Mutations in a nanobody designed against ThiS

The target was the bacterial thiamine biosynthesis protein ThiS.

Target sequence: MRIKVNGKLEEVEDNMRLLDLLKEKNIRIEAVVVELNGKILEKAELKDVVLKEGDEIEFLYYMGGGTEL

Starting nanobody, numbered sequentially along the chain: QVQLVESGGGLVQAGGSLRLSCGASGTGIIALVMGWYRQASGKQRELVASINIRGRINYADSVKGRFTISRDNAKNTVYLQMNSLKPEDTAVYYCKAYVFGRGPVDPYWGQGTQVTVSS

The predicted pose of the binder on its target:
């Protein structure tokens, strides 16, 4: 299925879990804010999210020593 | 310690305007997302508008076309220009920010500022 991550189209497995996508991208949960389709997800919500076709995700985090995002 | 400092609330006549401001205090912090929520008496707190550090904006349907959110990333400050105010906009308005730079990224809330719109 096709999703958009930080404005870029990506192809992922059907019914992919959001937590598994975070693991694949090596993104630490404690250091990120996740927006899904314009909604900010609280950390406790992340475990319950299964991604679907056309989802738009923003992973918001700061990379030290450089430009944010 | 991070504090959100809100300003700009008050009493205004219907059709009037107010501009809210909220700054996140502290050195070495970055607000990844900032936004405004409101709570009318006897109701649940609801999102009004949010803006993330990438510039993506979300509005509640009830305020689209009347309210404008903006931010200054260098100052960790968010603004809400509220135009064409209605009595139904009467609420306590809370600033919320998700802040990087103090351990895990956590949300912080302001104390709230009262907005009262009279007919």
């Amino acid at each position: 299925m096709r999703i958009k991550v930080n404005g870029k189209l990506e192809e992922v497995e059907d019914n992919m879990r959001l937590l598994d996508l975070l693991k694949e991208k090596n993104i630490r949960i404690e250091a990120v804010v996740v927006e899904l389709n314009g909604k900010i997800l609280e950390k406790a919500e992340l475990k319950d999210v299964v991604l679907k076709e056309g989802d738009e995700i923003e992973f918001l985090y700061y990379m030290g020593g450089g430009t944010e995002l | 310690q991070v504090q959100l400092v809100e300003s700009g609330g008050g009493l205004v006549q219907a059709g009037g305007s107010l501009r809210l401001s909220c700054g996140a205090s502290g050195t070495g912090i970055i607000a990844l997302v900032m936004g405004w929520y409101r709570q009318a008496s006897g109701k649940q707190r609801e999102l009004v508008a949010s803006i993330n550090i990438r510039g993506r904006i979300n509005y509640a349907d009830s305020v689209k076309g009347r309210f404008t959110i903006s931010r200054d990333n260098a100052k960790n400050t968010v603004y809400l220009q509220m135009n064409s105010l209605k009595p139904e906009d009467t609420a306590v308005y809370y600033c919320k920010a998700y802040v990087f730079g103090r351990g895990p990224v956590d949300p912080y809330w302001g104390q709230g500022t009262q907005v009262t719109v009279s007919s």

All structures and binding outcomes described here were predicted by computation, and none was measured.

Trial 1. Arg56→Val, in the binder's CDR2, gave a better predicted binder. Arg56 had formed salt bridges with target Glu56 and Glu58. Valine gave these up but still rested against Glu58, and binder Arg54 now packed against that glutamate as well. The shorter side chain may have left Arg54 more room to settle on the acidic patch. This variant became the current lead.

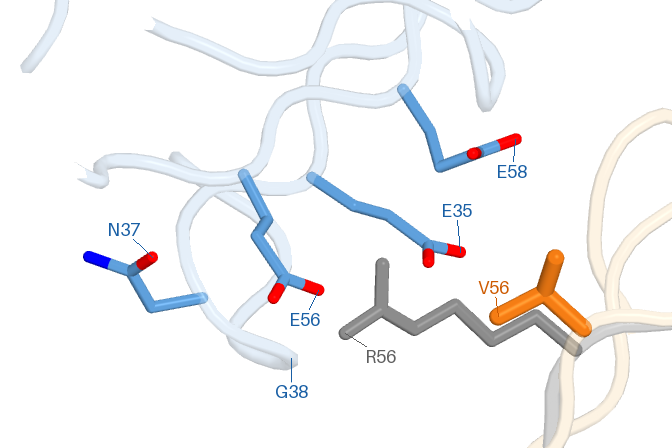
Arg56→Val near target Glu35, Glu56 and Glu58, with the old side chain in gray, the new one in orange and target residues in blue. The close-ups each come from a single predicted structure, whose polar contacts are dashed; the text counts only contacts that most of the models share.

Trial 2. For the Asn52→Tyr variant, the predicted strength of binding shrank sharply. Asn52, in CDR2, had hydrogen-bonded to target Glu35 and Glu58 and lain against Glu35 and Leu60, all on the target's strands. With tyrosine, no reliable bound structure emerged. The ring was probably too large for a site that suited a compact amide, and the mutation was dropped.

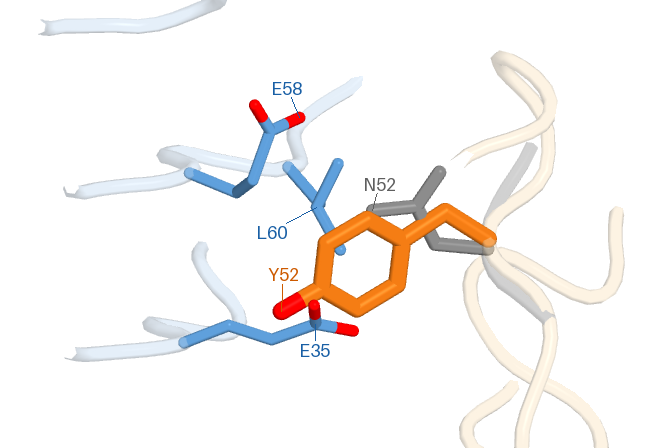
Asn52→Tyr, overlaid on the earlier design's pose, beside target Glu35, Glu58 and Leu60.

Trial 3. The Ile57→Thr variant was expected to bind the target about as well as the current lead. Neither residue made a lasting contact with ThiS from this CDR2 position, which may be why a smaller, more polar side chain mattered so little. Ile57 was retained.

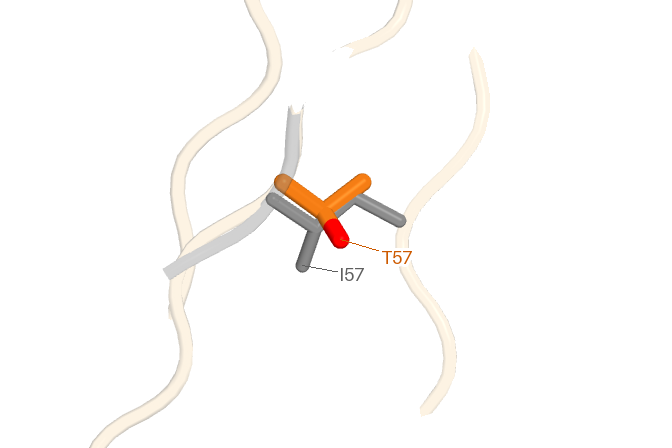
Ile57→Thr, with no target residue near enough to be drawn.

Trial 4. Modelling indicated that Asn52→Phe greatly weakened the interface with the target. The binder could no longer be placed on ThiS with confidence. Phenylalanine brought nearly the bulk of tyrosine and no side-chain donor to replace the hydrogen bonds to target Glu35 and Glu58, so both size and chemistry may have counted against it. The current lead was unchanged.

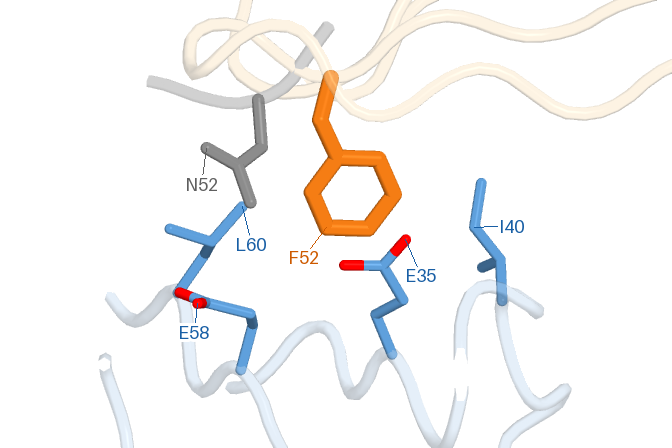
Asn52→Phe among target Glu35, Ile40, Glu58 and Leu60.

Trial 5. In the variant with Val56→Phe and Phe100→Ile, predicted recognition of the target was poorer. Phe56 lay against target Glu58, as valine had. In CDR3, Phe100 had rested on target Tyr62, whereas Ile100 met target Ala31 instead. Binder Pro104 and Val105 gained contacts with target Glu30 and Val33, respectively. Losing the aromatic pairing with Tyr62 was a plausible cost, but the effects of the two mutations could not be separated, and neither was kept.

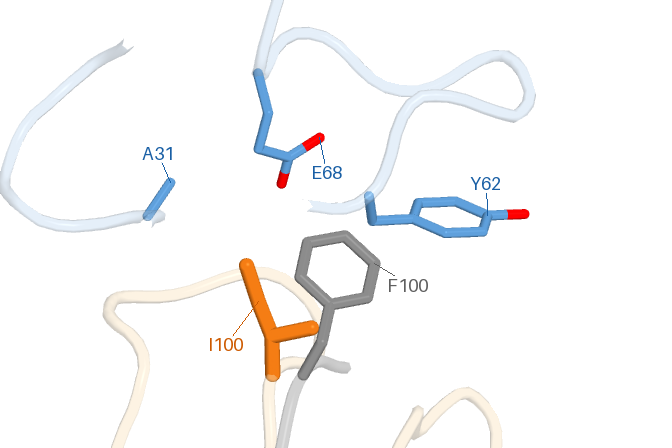
Phe100→Ile with target Ala31, Tyr62 and Glu68.

Trial 6. Arg54→Pro gave a far worse predicted binder. From CDR2, Arg54 had formed a salt bridge with target Glu58, hydrogen-bonded to the backbone of target Asn6, and packed along Asn6, Glu58 and Leu60. The proline variant yielded no dependable complex and was set aside. Proline lacked the reach, charge and donors for those polar contacts, and it may also have distorted the loop.

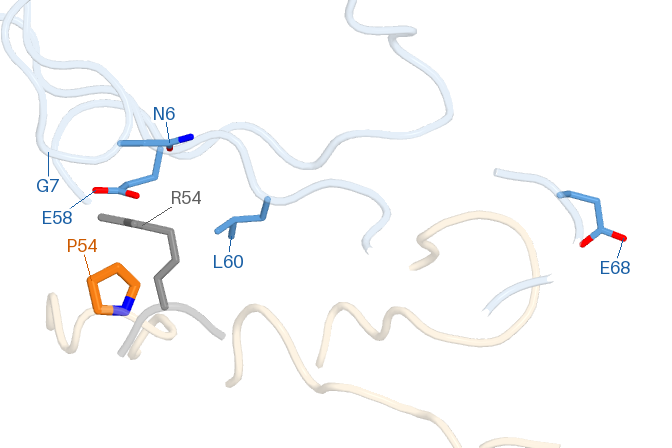
Arg54→Pro near target Asn6, Gly7, Glu58 and Leu60.

Trial 7. For the Asn52→Arg variant, the computed strength of binding fell steeply. A positive charge might have seemed a natural partner for target Glu35 and Glu58, to which asparagine had hydrogen-bonded, yet no convincing binding arrangement was found. As with the aromatic replacements, the likely difficulty was fitting a large side chain into a close space. Asn52 stayed.

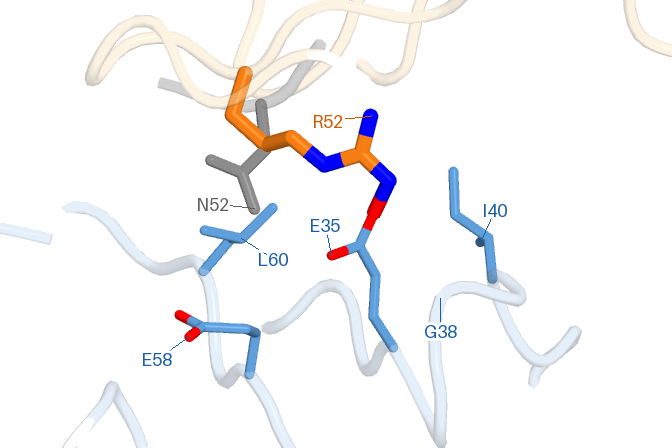
Asn52→Arg beside target Glu35, Gly38, Ile40, Glu58 and Leu60.

Trial 8. The Pro104→Glu variant was predicted to bind more avidly than the current lead. Pro104, in CDR3, had only grazed target Glu30, whereas glutamate packed against it. The backbone of binder Gly103 gained a hydrogen bond to target Arg28, and binder Val105 gained packing on target Val32 and Val33, although binder Val33 lost touch with target Ile40. Since two glutamates offered no charge attraction, the benefit may have come from releasing proline's constraint and letting the loop lie closer. This variant became the current lead, carrying Val56 and Glu104.

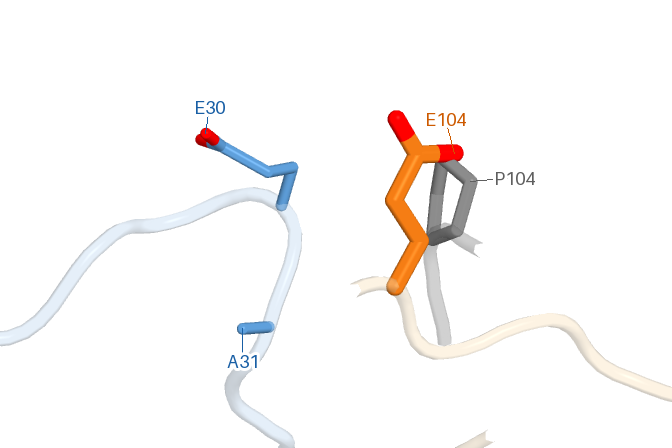
Pro104→Glu next to target Glu30 and Ala31.

Trial 9. According to the model, Asn52→Pro severely weakened the interface. Proline still touched target Leu60, but the hydrogen bonds to target Glu35 and Glu58 were gone. Binder Arg54 also lost its hold on target Asn6 and its packing on Glu58, while binder Val33 regained target Ile40. Small size alone was apparently insufficient at position 52, where asparagine may also have helped to position Arg54. The mutation was not kept.

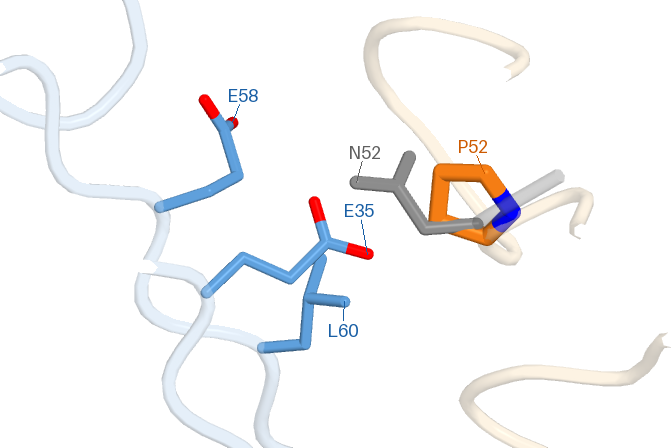
Asn52→Pro with target Glu35, Glu58 and Leu60.

Trial 10. In the variant with Arg54→Pro and Phe100→Leu, modelled recognition of the target was much poorer. The mutations removed both the arginine that engaged target Asn6 and Glu58 and the ring that lay on target Tyr62, and the binder found no well-defined position. Pro54 alone had been similarly damaging in trial 6, so little could be inferred about Leu100. The current lead stood.

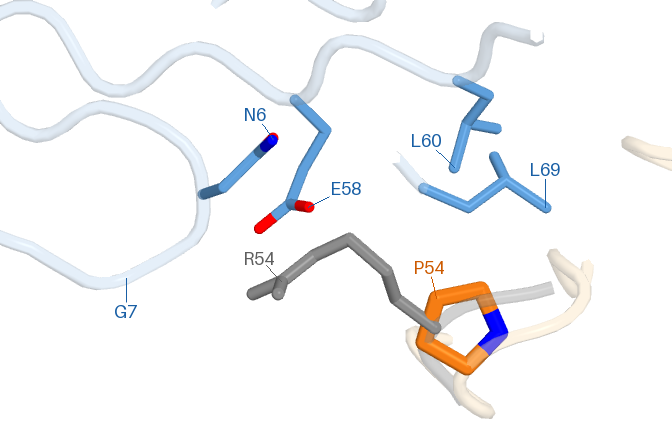
Arg54→Pro beside target Asn6, Glu58, Leu60 and Leu69.

Trial 11. Ile29→Tyr, in CDR1, brought essentially no change in predicted binding. Neither isoleucine nor tyrosine held a steady contact with ThiS, so the added ring and hydroxyl seemed to have no partner in this setting. The current lead kept Ile29.

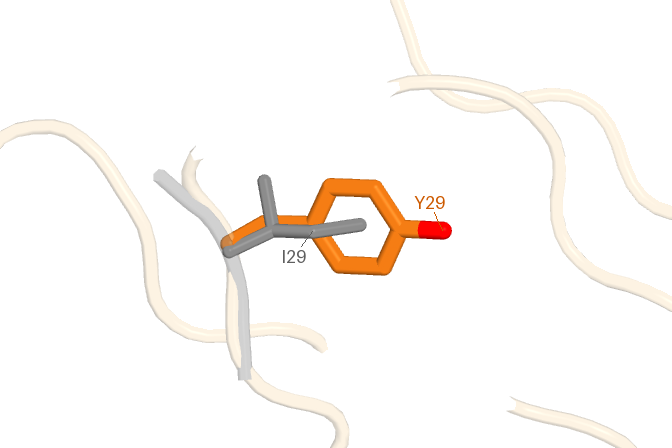
Ile29→Tyr, with no target residue within drawing distance.

Trial 12. For the variant with Ile30→Val and Leu32→Met, the predicted strength of binding shrank. Both mutations were conservative changes in CDR1, yet each shed a contact. The shorter Val30 no longer reached target Tyr62, and Met32 kept target Leu60 and Tyr61 but lost target Val33. Looser hydrophobic packing was the probable cause, though the share of each mutation was unknown. Both were discarded.

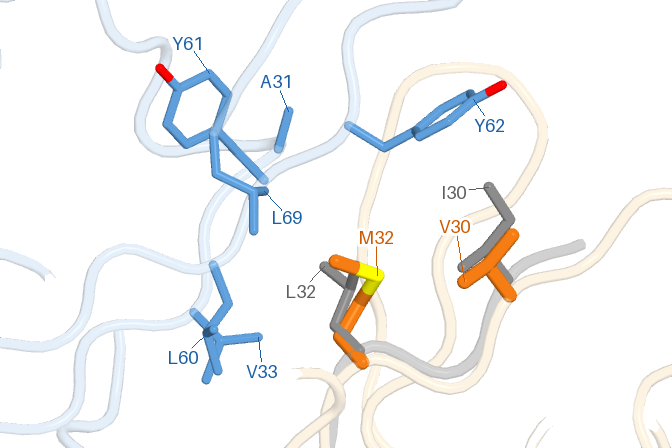
Ile30→Val and Leu32→Met near target Val33, Leu60, Tyr61 and Tyr62.

Trial 13. The variant with Asn52→His and Arg54→His was expected to bind less avidly than the current lead. His52 kept the hydrogen bond to target Glu35 and the contact with Leu60, but merely packed against Glu58. His54 only brushed Leu60, without arginine's bonds to target Asn6 and Glu58. Binder Asn58 traded packing on target Gly38 for a hydrogen bond to Glu35, and binder Leu32 lost Leu60. Binder Asp106 gained a salt bridge with target Lys43, and binder Val33 regained target Ile40. These gains, with histidine's ability to hydrogen-bond, may explain why the decline was milder than for other replacements at these positions. The pair was not adopted.

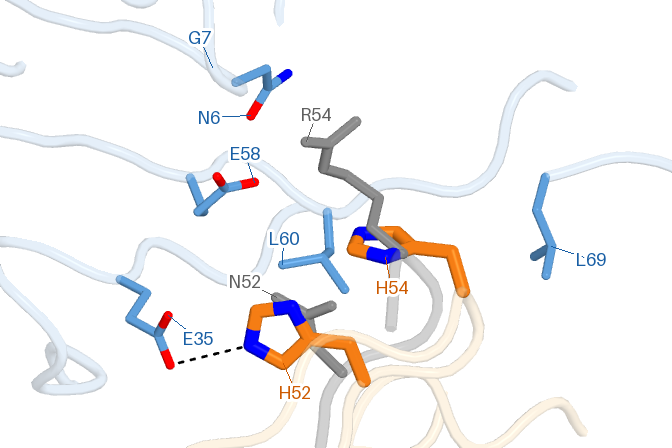
Asn52→His and Arg54→His among target Asn6, Glu35, Glu58 and Leu60.

Trial 14. Modelling indicated that Leu32→Asn greatly weakened the interface with the target. Leu32 had occupied a largely hydrophobic patch formed by target Val33, Leu60 and Tyr61. With asparagine, the bound arrangement became uncertain. The two side chains were broadly similar in size, which suggested that the cost lay in burying a polar amide against a nonpolar surface. Leu32 was retained.

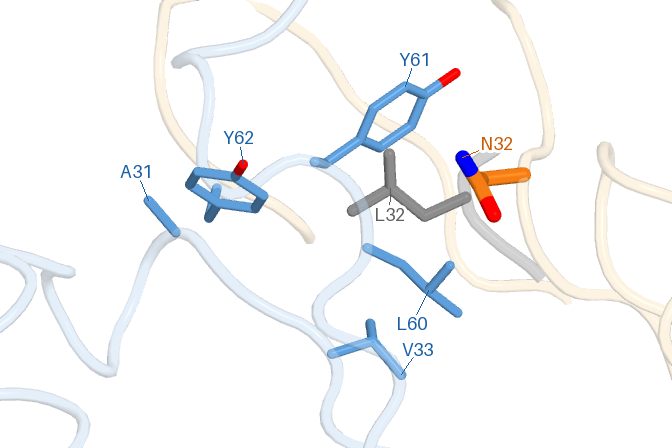
Leu32→Asn facing target Val33, Leu60, Tyr61 and Tyr62.

Trial 15. In the variant with Leu32→Arg and Arg54→Leu, computed recognition of the target was far poorer. No trustworthy complex was obtained. A charged residue had replaced the leucine on the target's hydrophobic patch, and a nonpolar one had replaced the arginine paired with target Glu58. Either mismatch might have been enough, and neither mutation was carried forward.

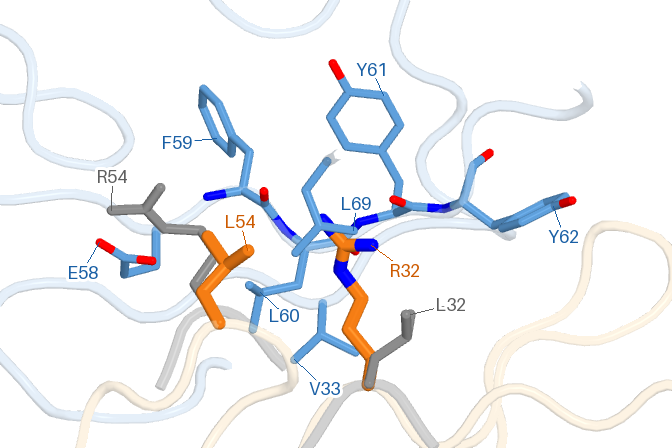
Leu32→Arg and Arg54→Leu, overlaid on the earlier design's pose, with target Val33, Glu58, Leu60 and Tyr61.

Trial 16. Arg54→Phe gave a much worse predicted binder. Phenylalanine kept the packing on target Leu60, and binder Val33 recovered target Ile40, but the contacts with target Asn6 and Glu58 disappeared. This single mutation suggested that hydrophobic contact at position 54 could not substitute for arginine's salt bridge and its hydrogen bond to the target backbone. Arg54 stayed.

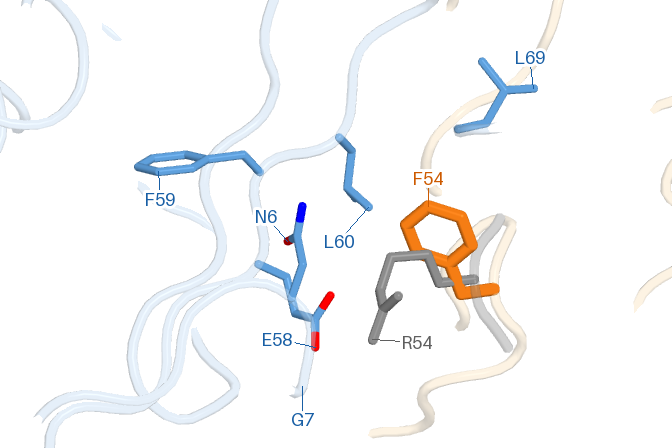
Arg54→Phe near target Asn6, Gly7, Glu58 and Leu60.

Trial 17. For the variant with Ile53→Thr and Val56→Phe, the modelled strength of binding declined. Thr53 touched target Leu69 as isoleucine had, and Phe56 touched target Glu58 as valine had, so the contacts of these CDR2 residues did not explain the result. Phe56 had also featured in the weaker variant of trial 5, but in neither case was it tested alone. The current lead was unchanged.

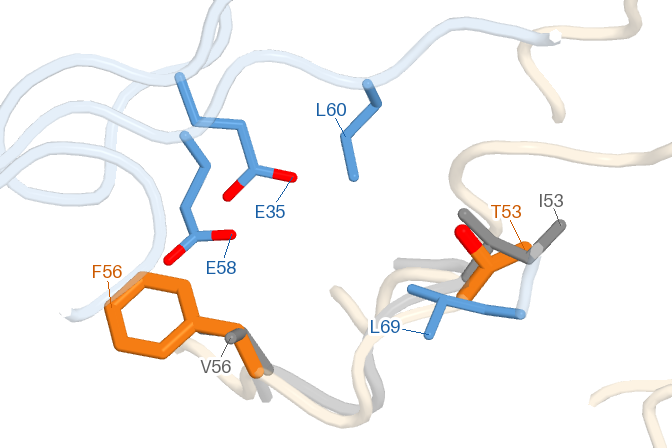
Ile53→Thr and Val56→Phe with target Glu35, Glu58, Leu60 and Leu69.

Trial 18. The variant with Ile29→Tyr and Ile30→Ser was predicted to bind more avidly than the current lead. Ile30 had packed against target Tyr62, whereas Ser30 reached it through a backbone hydrogen bond. Tyr29 now lay against Tyr62, and binder Leu32 extended its packing to that residue too. Tyr29 alone had made no appreciable difference in trial 11, so the gain appeared to require Ser30, acting either by itself or by letting CDR1 bring the new ring into contact. This variant became the current lead.

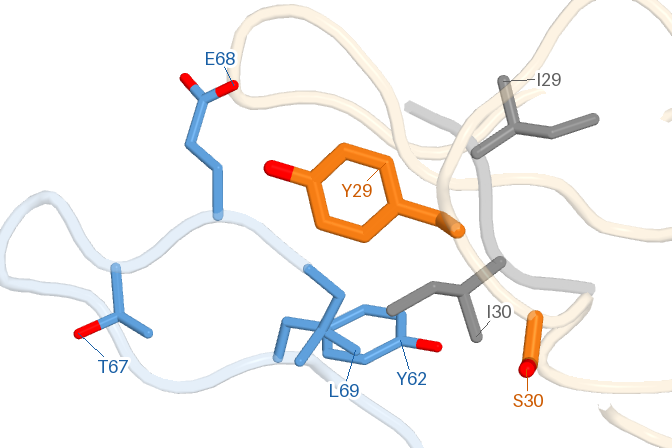
Ile29→Tyr and Ile30→Ser, with the earlier binder overlaid on the variant's pose, near target Tyr62, Thr67, Glu68 and Leu69.

Trial 19. According to the model, Leu32→Lys severely weakened the interface. Leu32 had by now been in contact with target Val33, Leu60, Tyr61 and Tyr62, and the lysine variant could not be reliably positioned on ThiS. As with asparagine and arginine, a group that favored water was probably ill suited to this patch. The mutation was rejected.

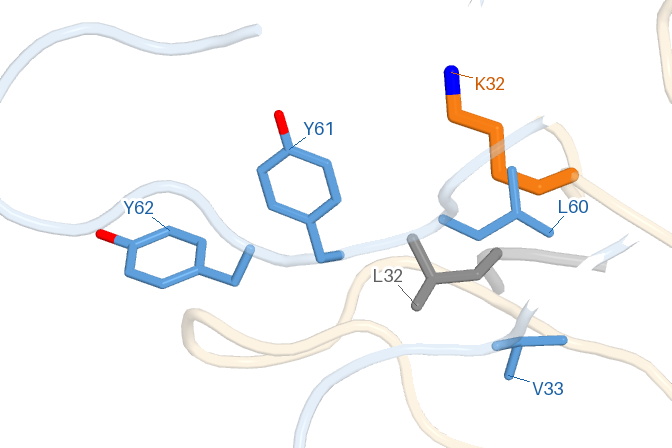
Leu32→Lys facing target Val33, Leu60, Tyr61 and Tyr62.

The best design overall came from trial 18 and carried Ile29→Tyr, Ile30→Ser, Arg56→Val and Pro104→Glu. It was predicted to bind far better than the starting nanobody, and its interface was modelled with confidence.

Final sequence: QVQLVESGGGLVQAGGSLRLSCGASGTGYSALVMGWYRQASGKQRELVASINIRGVINYADSVKGRFTISRDNAKNTVYLQMNSLKPEDTAVYYCKAYVFGRGEVDPYWGQGTQVTVSS

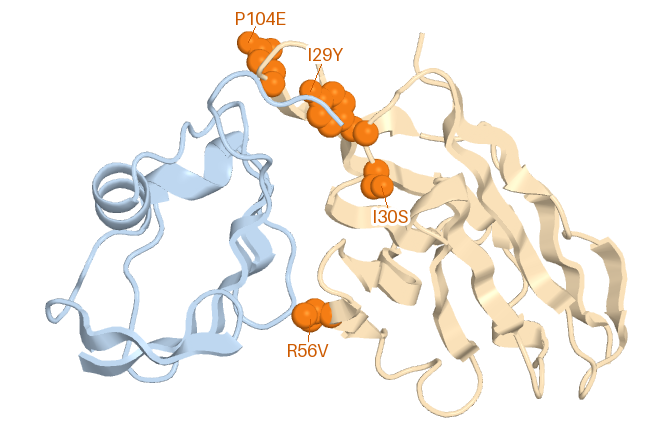
The whole final complex, with the target in pale blue, the binder in pale orange and the side chains that differ from the start as orange spheres.

Against ThiS, the predictions favored an interface built on binder positions 32, 52 and 54. Position 32 called for a branched, nonpolar leucine on target Val33, Leu60, Tyr61 and Tyr62. Position 52 called for a compact hydrogen-bond donor, asparagine, beside target Glu35 and Glu58, although only its bond to Glu58 persisted in the final model. Position 54 called for arginine, whose length and charged tip engaged both target Glu58 and the backbone of target Asn6.

Around this core, the predictions favored binder Tyr29 together with Ser30 at target Tyr62, with binder Phe100 retained against the same residue. They preferred valine to arginine at binder position 56, despite the lost salt bridges, and glutamate to proline at position 104, where CDR3 lay along the target from Arg28 to Val33. They disfavored polar or charged residues at binder position 32, large side chains or proline at 52, and replacements at 54 that gave up arginine's polar contacts.